Biochemist: The target is a recombinase: MTLHNSTGKATKAQQARFERIKEIGCICCLKTLYVYEPPEIHHITDCGRRRGHDYTIGLCPWHHRGVSILPVQMAELAMGPSLARGAKPFRAHWGTDDELLAEQNRLIGVAA

The starting binder is a nanobody, numbered sequentially along its chain: QVQLVETGGGLVQAGGSLRLSCAASGNISNIIAMGWFRQAPGKQRELVAAINSRGGTAYADSVKGRFTISRDNTKGSVYLQMNSLKPEDTAVYYCAAYIKRRGGRSEEYWGRGTQVTVSS

Computed backbone of the complex, before any changes:
Amino acid sequence: MTLHNSTGKATKAQQARFERIKEIGCICCLKTLYVYEPPEIHHITDCGRRRGHDYTIGLCPWHHRGVSILPVQMAELAMGPSLARGAKPFRAHWGTDDELLAEQNRLIGVAA
Amino acid sequence: QVQLVETGGGLVQAGGSLRLSCAASGNISNIIAMGWFRQAPGKQRELVAAINSRGGTAYADSVKGRFTISRDNTKGSVYLQMNSLKPEDTAVYYCAAYIKRRGGRSEEYWGRGTQVTVSS
């Protein structure tokens, strides 16, 4: 067992959480396009600190890092705002961190 | 493979109208957005108008109120109605389509372009 002062190593249950998140896909792409997009694991933060491995959501490269082959204006039209282009507009459109976490947990079958 | 063919370009006097059409063919399932771009000589290609699979639209500021994008969901076709044309609208107009495939692959396709010339 390795101890860390941030998030540390994920437990077996948390690793299973990550696998279920990857199976579900980007929550934003599901809501907007009703399609699967392979997600990256995004750790929700509080005051700049990660809250832990249970506070994670799946976001595709566009929604997470603003990476797309589309021009930015067209990517935003097609897929909605990206977190990387501003947390406030992202939350205004998609929901707060807690709302997104609750939706992620619902999709993977974990009680809120 | 997807092919895009633009039609409807031509010469028109300022104040006139043109309607551009873009026909998509091939494996066109899962188009998430289509749009029109234009490029005048010596300028960078710019977005003119786009429409997503849910009917949302975006327009360049220079064409708002004058141009209207629309689509036929069943055919993968997109249209650009251009009214109140100005000489500065003179450009080659390109159709583009963006597709999400199974497995998360993103693909973009471009047409060959159609010339629009607006005389004063």
């Amino acid at each position: 067992m390795t101890l860390h002062n941030s998030t540390g190593k994920a437990t077996k249950a948390q690793q299973a959480r990550f696998e279920r998140i990857k199976e579900i896909g980007c929550i934003c792409c599901l809501k907007t396009l009703y399609v699967y997009e392979p997600p990256e694991i995004h750790h929700i933060t509080d005051c700049g600190r990660r809250r832990g491995h249970d506070y994670t959501i799946g976001l595709c490269p566009w929604h997470h890092r603003g990476v797309s082959i589309l021009p930015v204006q067209m990517a935003e039209l097609a897929m909605g705002p990206s977190l990387a282009r501003g947390a406030k507009p992202f939350r205004a459109h998609w929901g707060t961190d807690d709302e997104l976490l609750a939706e992620q947990n619902r999709l993977i079958g974990v009680a809120a | 493979q997807v092919q895009l063919v633009e039609t409807g370009g031509g010469l028109v006097q300022a104040g006139g109208s043109l309607r551009l059409s873009c026909a998509a063919s091939g494996n066109i399932s899962n188009i998430i957005a289509m749009g029109w771009f234009r490029q005048a000589p010596g300028k960078q290609r710019e977005l003119v108008a786009a429409i997503n699979s849910r009917g949302g639209t975006a327009y360049a500021d220079s064409v708002k109120g004058r141009f209207t994008i629309s689509r036929d969901n069943t055919k993968g076709s997109v249209y650009l109605q251009m009214n109140s044309l100005k000489p500065e609208d003179t450009a080659v107009y390109y159709c583009a389509a963006y597709i999400k495939r199974r497995g998360g692959r993103s693909e973009e396709y471009w047409g060959r372009g159609t010339q629009v010339t607006v005389s004063s």

Structural biologist: All the structures and binding changes here are computed predictions, and none is measured.

Biochemist: The first round puts proline in place of Gly103 in the binder's CDR3. The glycine has no assignable contacts, because the starting complex cannot be placed reliably. What is the consequence for binding?

Structural biologist: Enhanced binding is predicted, and this becomes the template. A defined complex emerges, with Pro103 against the target's Tyr36 and Pro38. Proline probably stiffens the loop while offering those rings a nonpolar surface.

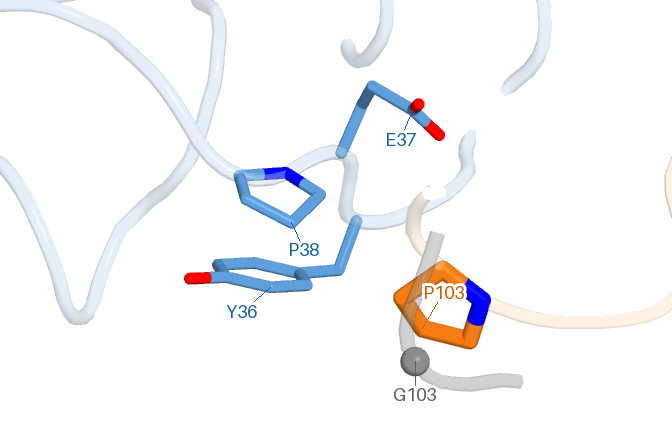
Proline in place of Gly103 by the target's Tyr36, Glu37 and Pro38, with the old residue gray, the new one orange and the target blue. In every panel, a dashed line is a polar contact in that particular model; the text goes by what most predictions agree on, which may be fewer bonds.

Biochemist: Next is phenylalanine in place of CDR1's Gly35, which grazes the target's Met74. Does it hold on more tightly?

Structural biologist: Seemingly not; its predicted grip loosens and the pose becomes uncertain. There may be no room for a ring so near Met74.

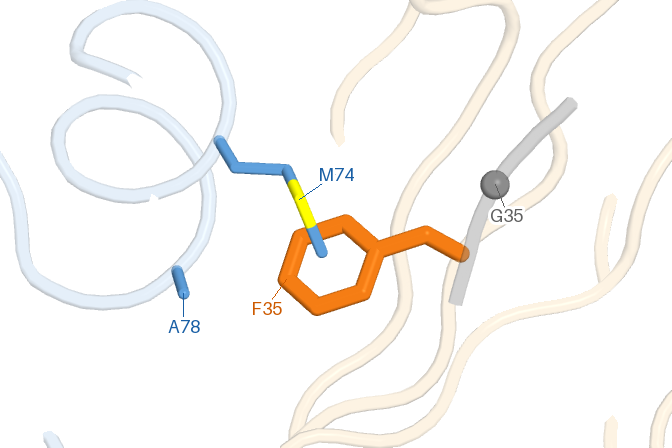
Phenylalanine in place of Gly35, with the target's Met74 and Ala78.

Biochemist: In CDR3, take threonine in place of Tyr98, threonine in place of Ser106 and aspartate in place of Glu108. Tyr98 rests on the target's Leu70, Pro71 and Met74, while Ser106 meets its Ile69 and Glu108 skims it. Is binding impaired?

Structural biologist: Yes, predicted binding is impaired, with no dependable pose. Losing tyrosine's broad cover of a hydrophobic patch is one plausible cause.

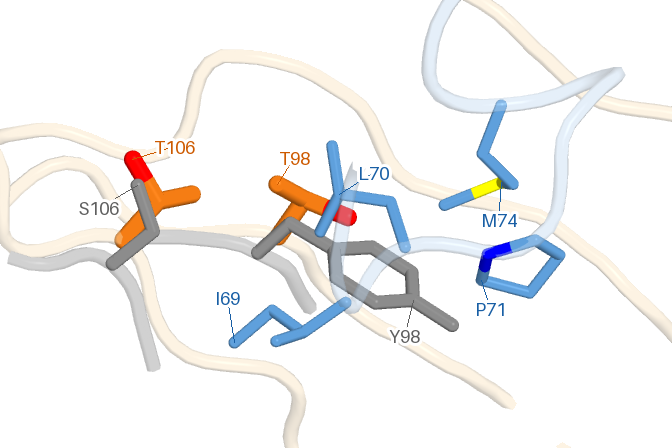
Threonines in place of Tyr98 and Ser106, with the target's Ile69, Leu70, Pro71 and Met74.

Biochemist: What follows from valine in place of Ala33, proline in place of Arg102 and leucine in place of Glu108? Ala33 brushes the target's Met74 and Ala78, Arg102 has no lasting partner, and Glu108 skims the target's Ile69.

Structural biologist: Greatly enhanced binding is predicted, and all three enter the template. Val33 nestles against the target's Met74, Leu77 and Ala78, and Leu108 against its Leu70, while Pro102 stays free. The binder's Tyr98 shifts from the target's Pro71 to Ile69, and the binder's Tyr59 gains a backbone hydrogen bond to the target's Gln73. Better hydrophobic filling probably helps, though the credit is shared.

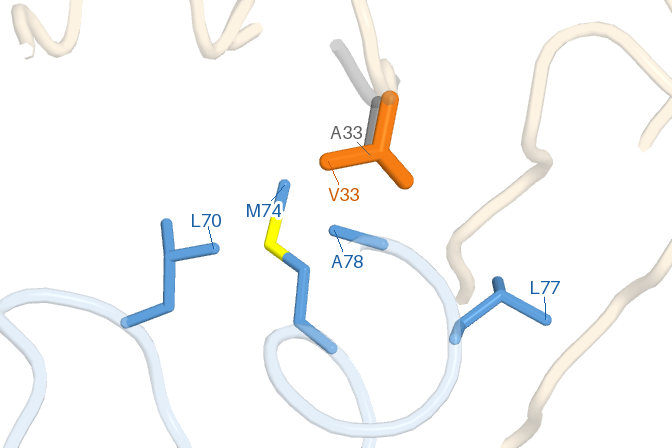
Valine in place of Ala33, with the target's Leu70, Met74, Leu77 and Ala78.

Biochemist: Now methionine in place of Ala50, valine in place of Gly56, isoleucine in place of Tyr98 and asparagine in place of Ser106. In that order, the old residues contact the target's Met74, graze Leu77, cover Ile69 and Leu70, and hydrogen-bond to Glu37. Is the hold tighter?

Structural biologist: Seemingly not; the modelled grip loosens sharply, leaving no reliable pose. Methionine may crowd the target's Met74, and two CDR3 contacts are disturbed at once.

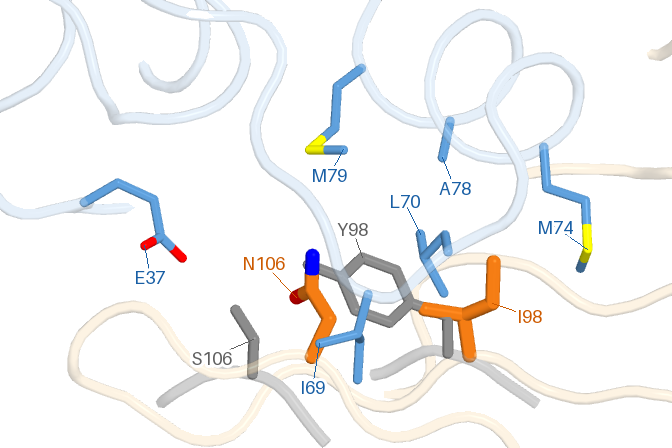
Isoleucine in place of Tyr98 and asparagine in place of Ser106, with the target's Glu37, Ile69, Leu70 and Met79.

Biochemist: Consider phenylalanine in place of Ile32, glutamate in place of Ile51, serine in place of Gly104 and phenylalanine in place of Ser106. Ile32 lies on the target's Leu33 and Ala78, and Ser106 bonds to its Glu37. Ile51 and Gly104 only skim the target, at Leu77 and Tyr36 to Pro38 respectively. Does binding suffer?

Structural biologist: Yes, severely in the prediction, and the pose is unresolved. Phenylalanine cannot replace serine's hydrogen bond, and glutamate may unsettle the usually buried position 51.

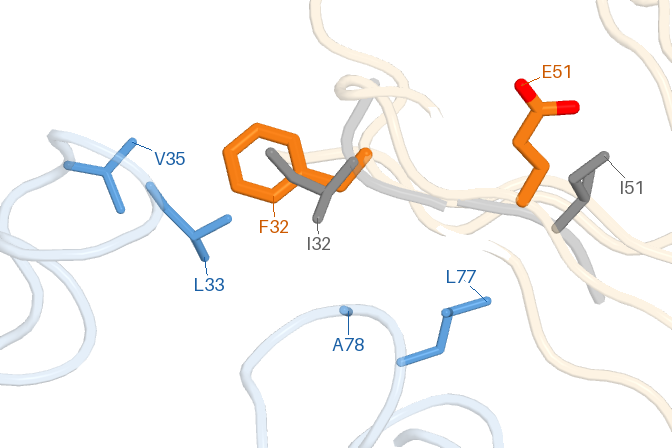
Phenylalanine in place of Ile32 and glutamate in place of Ile51, with the target's Leu33, Leu77 and Ala78.

Biochemist: What about valine in place of Tyr98, asparagine in place of Lys100, tyrosine in place of Gly104 and methionine in place of Leu108? Lys100 lies along the target's Leu33, Val35 and Met79 and forms a salt bridge with its Glu37. The others touch the target's Ile69 and Leu70, the Tyr36 loop, and Leu70, respectively.

Structural biologist: Much reduced binding is predicted. Val98 and Met108 reach only the target's Leu70, Asn100 bonds to its Tyr36 backbone, and Tyr104 brushes its Pro38. Thinner hydrophobic packing may be responsible.

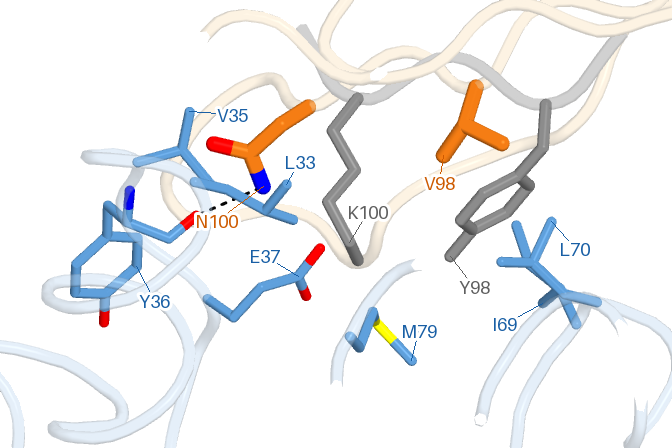
Asparagine in place of Lys100 and valine in place of Tyr98, with the target's Val35, Tyr36, Glu37, Ile69 and Leu70.

Biochemist: Then come tyrosine in place of Ala58, asparagine in place of Tyr98 and proline in place of Lys100. Ala58 skims the target's Gln73 and Leu77, and the other two have the contacts just described. Does this grip harder?

Structural biologist: Seemingly not; the computed grip is far looser. Tyr58 meets the target's Gln73, but Asn98 keeps only its Leu70 and Pro100 scarcely reaches its Val35. The CDR3 losses probably outweigh the added contact.

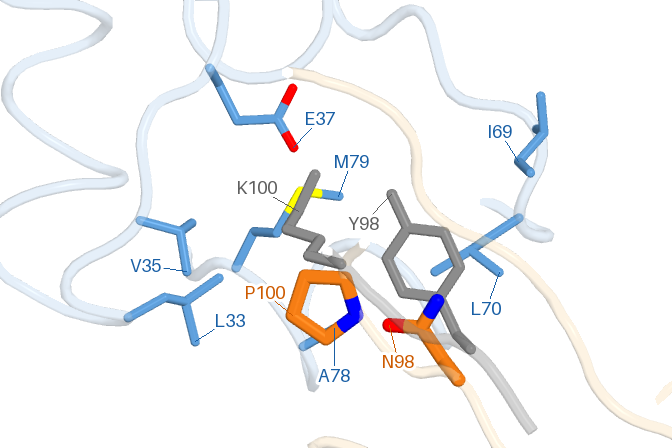
Proline in place of Lys100 and asparagine in place of Tyr98, with the target's Val35, Glu37, Ile69 and Leu70.

Biochemist: Take serine in place of Gly56, tryptophan in place of Thr57, leucine in place of Ala58 and histidine in place of Leu108. The three CDR2 residues brush the target's Leu77, Ala58 also its Gln73, and Leu108 rests on its Leu70. Is binding harmed?

Structural biologist: Yes, predicted binding falls steeply. Leu58 settles on the target's Gln73 and Leu77, while Ser56 and Trp57 add little. His108 trades the target's Leu70 for Ile69, and the binder's Tyr59 loses its hydrogen bond. A polar ring may suit that greasy patch poorly.

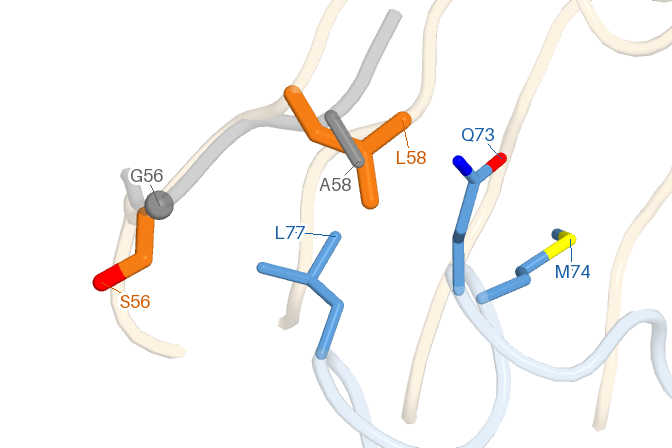
Leucine in place of Ala58 and serine in place of Gly56, with the target's Gln73, Met74 and Leu77.

Biochemist: What is the effect of tryptophan in place of Met34, which hardly touches the target's Met74?

Structural biologist: Predicted binding is essentially unaltered, so the template stays. Trp34 is just as marginal, probably because this position faces the nanobody's core.

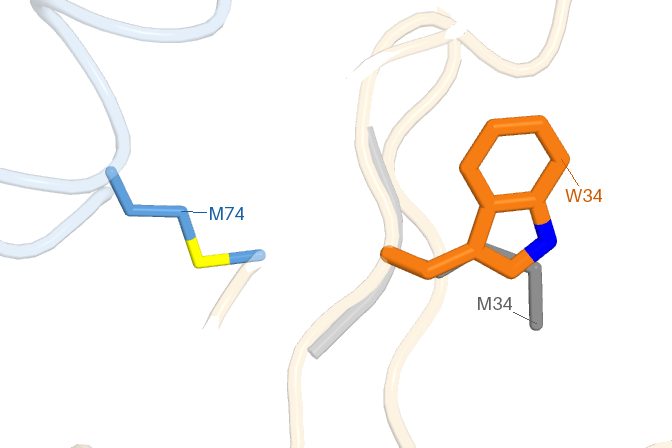
Tryptophan in place of Met34, with the target's Met74.

Biochemist: Now tyrosine in place of Gly35, threonine in place of Tyr59, arginine in place of Tyr98 and leucine in place of Ser106. Respectively, these graze the target's Met74, bond through the backbone to Gln73, cover Ile69 and Leu70, and bond to Glu37. Is the hold firmer?

Structural biologist: Seemingly not; the predicted hold is far weaker, without a trustworthy pose. A ring at position 35 already hurts on its own, and arginine brings charge to a hydrophobic surface.

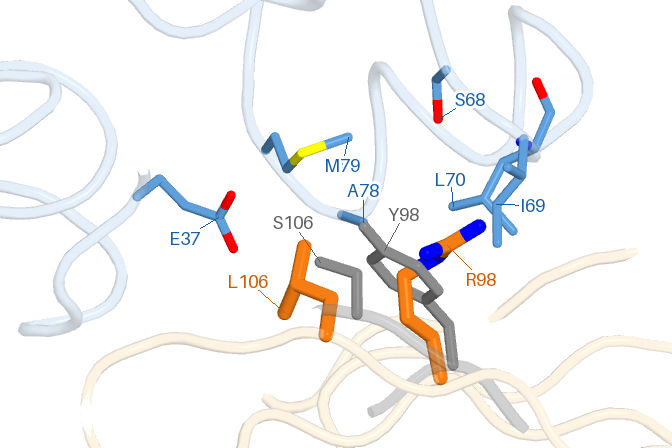
Arginine in place of Tyr98 and leucine in place of Ser106, laid onto the template's pose by the target's Glu37, Ile69 and Leu70.

Biochemist: Arg105 has no stable contact with the target. Does proline in place of Arg105 impair binding?

Structural biologist: No; predicted binding is left intact, and the template is unchanged. Pro105 also finds no partner, which may explain the indifference, although the binder's Pro102 now reaches the target's Val35.

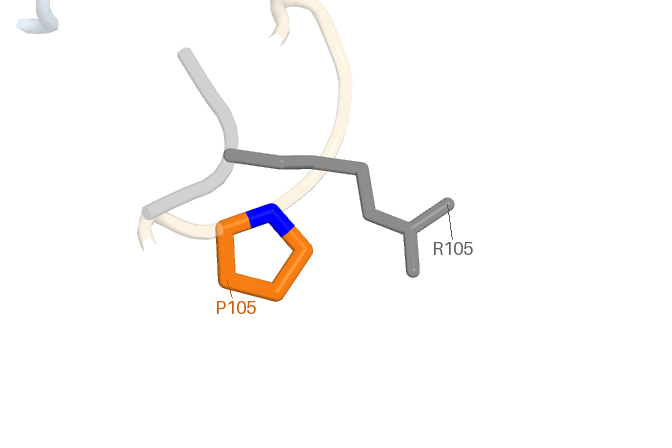
Proline in place of Arg105, with no target residue near enough to draw.

Biochemist: And the consequence of histidine in place of Gly104, which skims the target's Tyr36, Glu37 and Pro38?

Structural biologist: About the same binding is predicted, so it is not kept. His104 makes no persistent contact and presumably faces solvent.

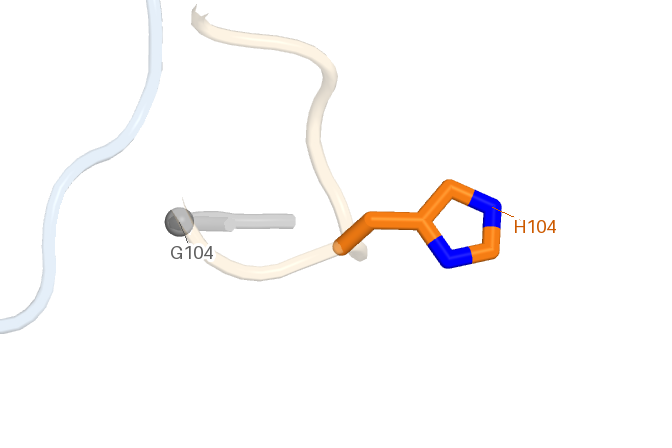
Histidine in place of Gly104, with the old binder laid onto the new pose and no target residue near enough to draw.

Biochemist: In CDR2, take leucine in place of Asn52, isoleucine in place of Gly56 and valine in place of Thr57. Asn52 rests on the target's Leu77 and hydrogen-bonds to its backbone, while the others merely brush that leucine. Does it cling more tightly?

Structural biologist: Seemingly not; the modelled grip slackens greatly. Leu52 moves to the target's Leu33 and Ala78, and Ile56 and Val57 lose touch. Asparagine's hydrogen bond may be what positions this loop.

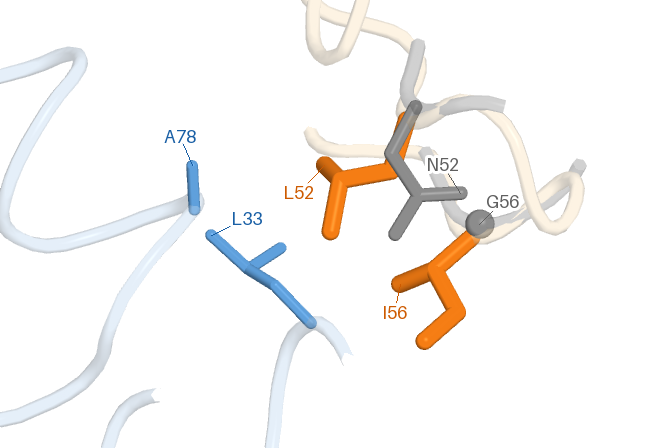
Leucine in place of Asn52 and isoleucine in place of Gly56, with the old binder laid onto the new pose by the target's Leu33 and Ala78.

Biochemist: Next are aspartate in place of Gly56, isoleucine in place of Ala58, alanine in place of Lys100 and proline in place of Arg105. Gly56 and Ala58 skim the target's Leu77, Ala58 also its Gln73, and Arg105 is free. Lys100 spans the target's Leu33, Val35 and Met79 and pairs with its Glu37. Is binding impaired?

Structural biologist: No, predicted binding improves greatly, making this the template. Ile58 fits against the target's Gln73, Met74 and Leu77, Ala100 against Val35 and Pro105 against Pro38, while Asp56 stays peripheral. The binder's Tyr98 extends to the target's Met79, Pro102 meets the target's Tyr36, and Ser106 adds a backbone bond to the target's Glu37. Closer packing seems to outweigh losing the salt bridge and the binder's Tyr59 bond. Pro105 is neutral alone, so the gain appears to need at least one of the other mutations.

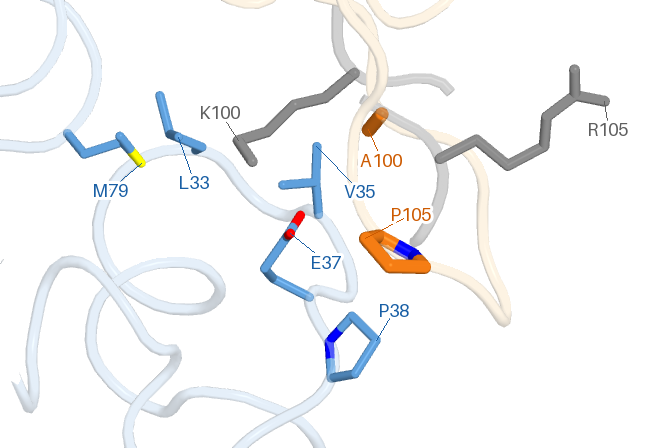
Alanine in place of Lys100 and proline in place of Arg105, with the target's Val35, Glu37, Pro38 and Met79.

Biochemist: What comes of isoleucine in place of Val33, asparagine in place of Tyr98 and arginine in place of Pro102? In order, these now touch the target's Met74 and Ala78; Ile69, Leu70 and Met79; and Tyr36.

Structural biologist: Reduced binding is predicted. Ile33 adds the target's Leu77 and Arg102 bonds to its Glu23 backbone, but Asn98 retains only its Leu70. Losing the aromatic ring is the likeliest cost.

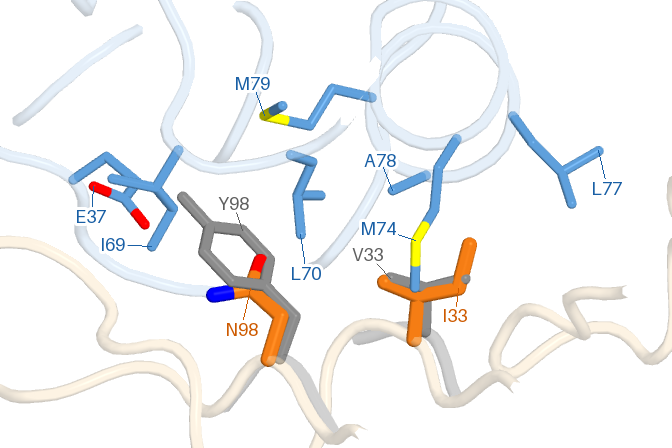
Isoleucine in place of Val33 and asparagine in place of Tyr98, with the target's Ile69, Leu70, Met74, Leu77 and Met79.

Biochemist: Consider glutamine in place of Ile51, tyrosine in place of Pro102 and phenylalanine in place of Leu108. Ile51 grazes the target's Leu77, Pro102 meets its Tyr36, and Leu108 covers its Ile69 and Leu70. Is the hold stronger?

Structural biologist: Seemingly not; the predicted hold weakens drastically. Those contacts all survive and Phe108 adds the target's Met74, though the binder's Tyr98 and Leu47 each lose a partner. The contacts do not explain so large a drop.

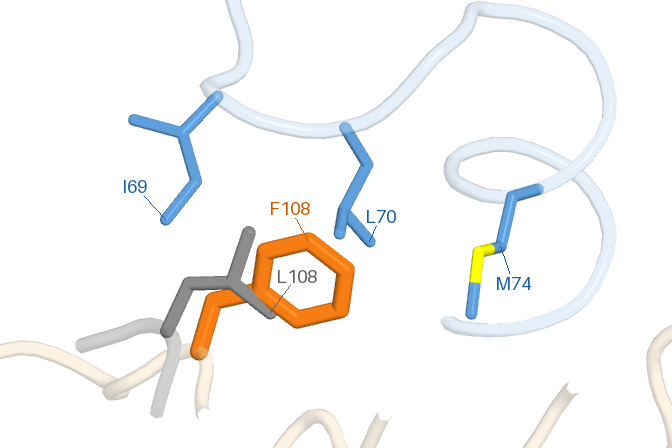
Phenylalanine in place of Leu108, with the target's Ile69, Leu70 and Met74.

Biochemist: Take serine in place of Val33, phenylalanine in place of Gly35, phenylalanine in place of Ala50 and isoleucine in place of Gly104. The first three lie at the target's Met74, Val33 also at its Ala78, and Gly104 brushes its Tyr36 and Pro38. Does binding suffer?

Structural biologist: Yes, badly in the prediction, and no clear pose remains. The two rings probably overfill the space around the target's Met74.

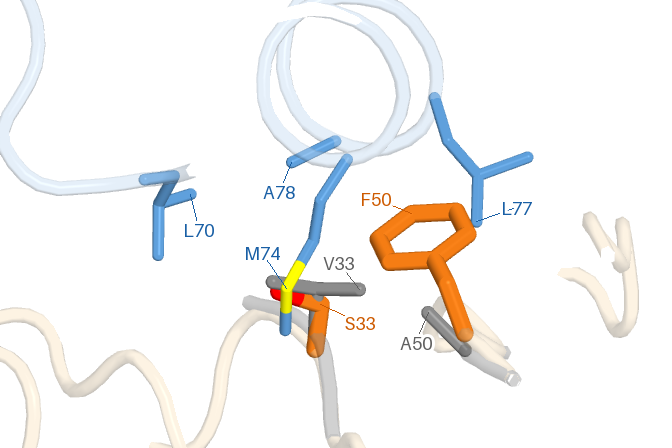
Phenylalanine in place of Ala50 and serine in place of Val33, laid onto the template's pose by the target's Met74, Leu77 and Ala78.

Biochemist: Which design is best overall, and what does this target want?

Structural biologist: The template from round fifteen, with a confidently modelled interface and far better predicted binding than the start: QVQLVETGGGLVQAGGSLRLSCAASGNISNIIVMGWFRQAPGKQRELVAAINSRGDTIYADSVKGRFTISRDNTKGSVYLQMNSLKPEDTAVYYCAAYIARPPGPSELYWGRGTQVTVSS

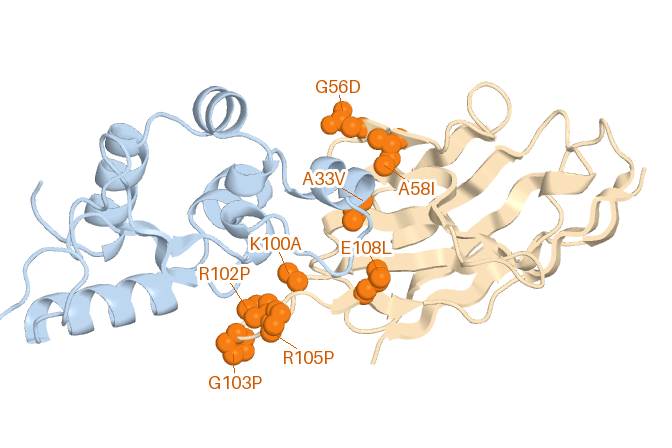
The final complex, with the target pale blue, the binder pale orange and side chains that differ from the start as orange spheres.

Structural biologist: The predictions favor a snug hydrophobic cradle for the target's Pro71 and its helix from Gln73 to Ala78. The binder supplies aliphatic Ile32, Val33 and Ile58, framework Phe37 and Leu47, and small residues at 35 and 50 that leave room for the target's Met74. In CDR3, they favor aromatic Tyr98 and aliphatic Leu108 over the target's Ile69 and Leu70. Compact Ala100 and prolines at 102, 103 and 105 suit the loop facing the target's Val35 to Pro38. The binder's Asn52 and Ser106 provide hydrogen bonds to the target's Leu77 backbone and Glu37.

The predictions disfavor bulk at binder positions 35 and 50, polar residues at 51, and replacing Asn52, Tyr98 or Ser106. Among these, only position 35 is changed on its own, so the rest is inferred from combined mutations.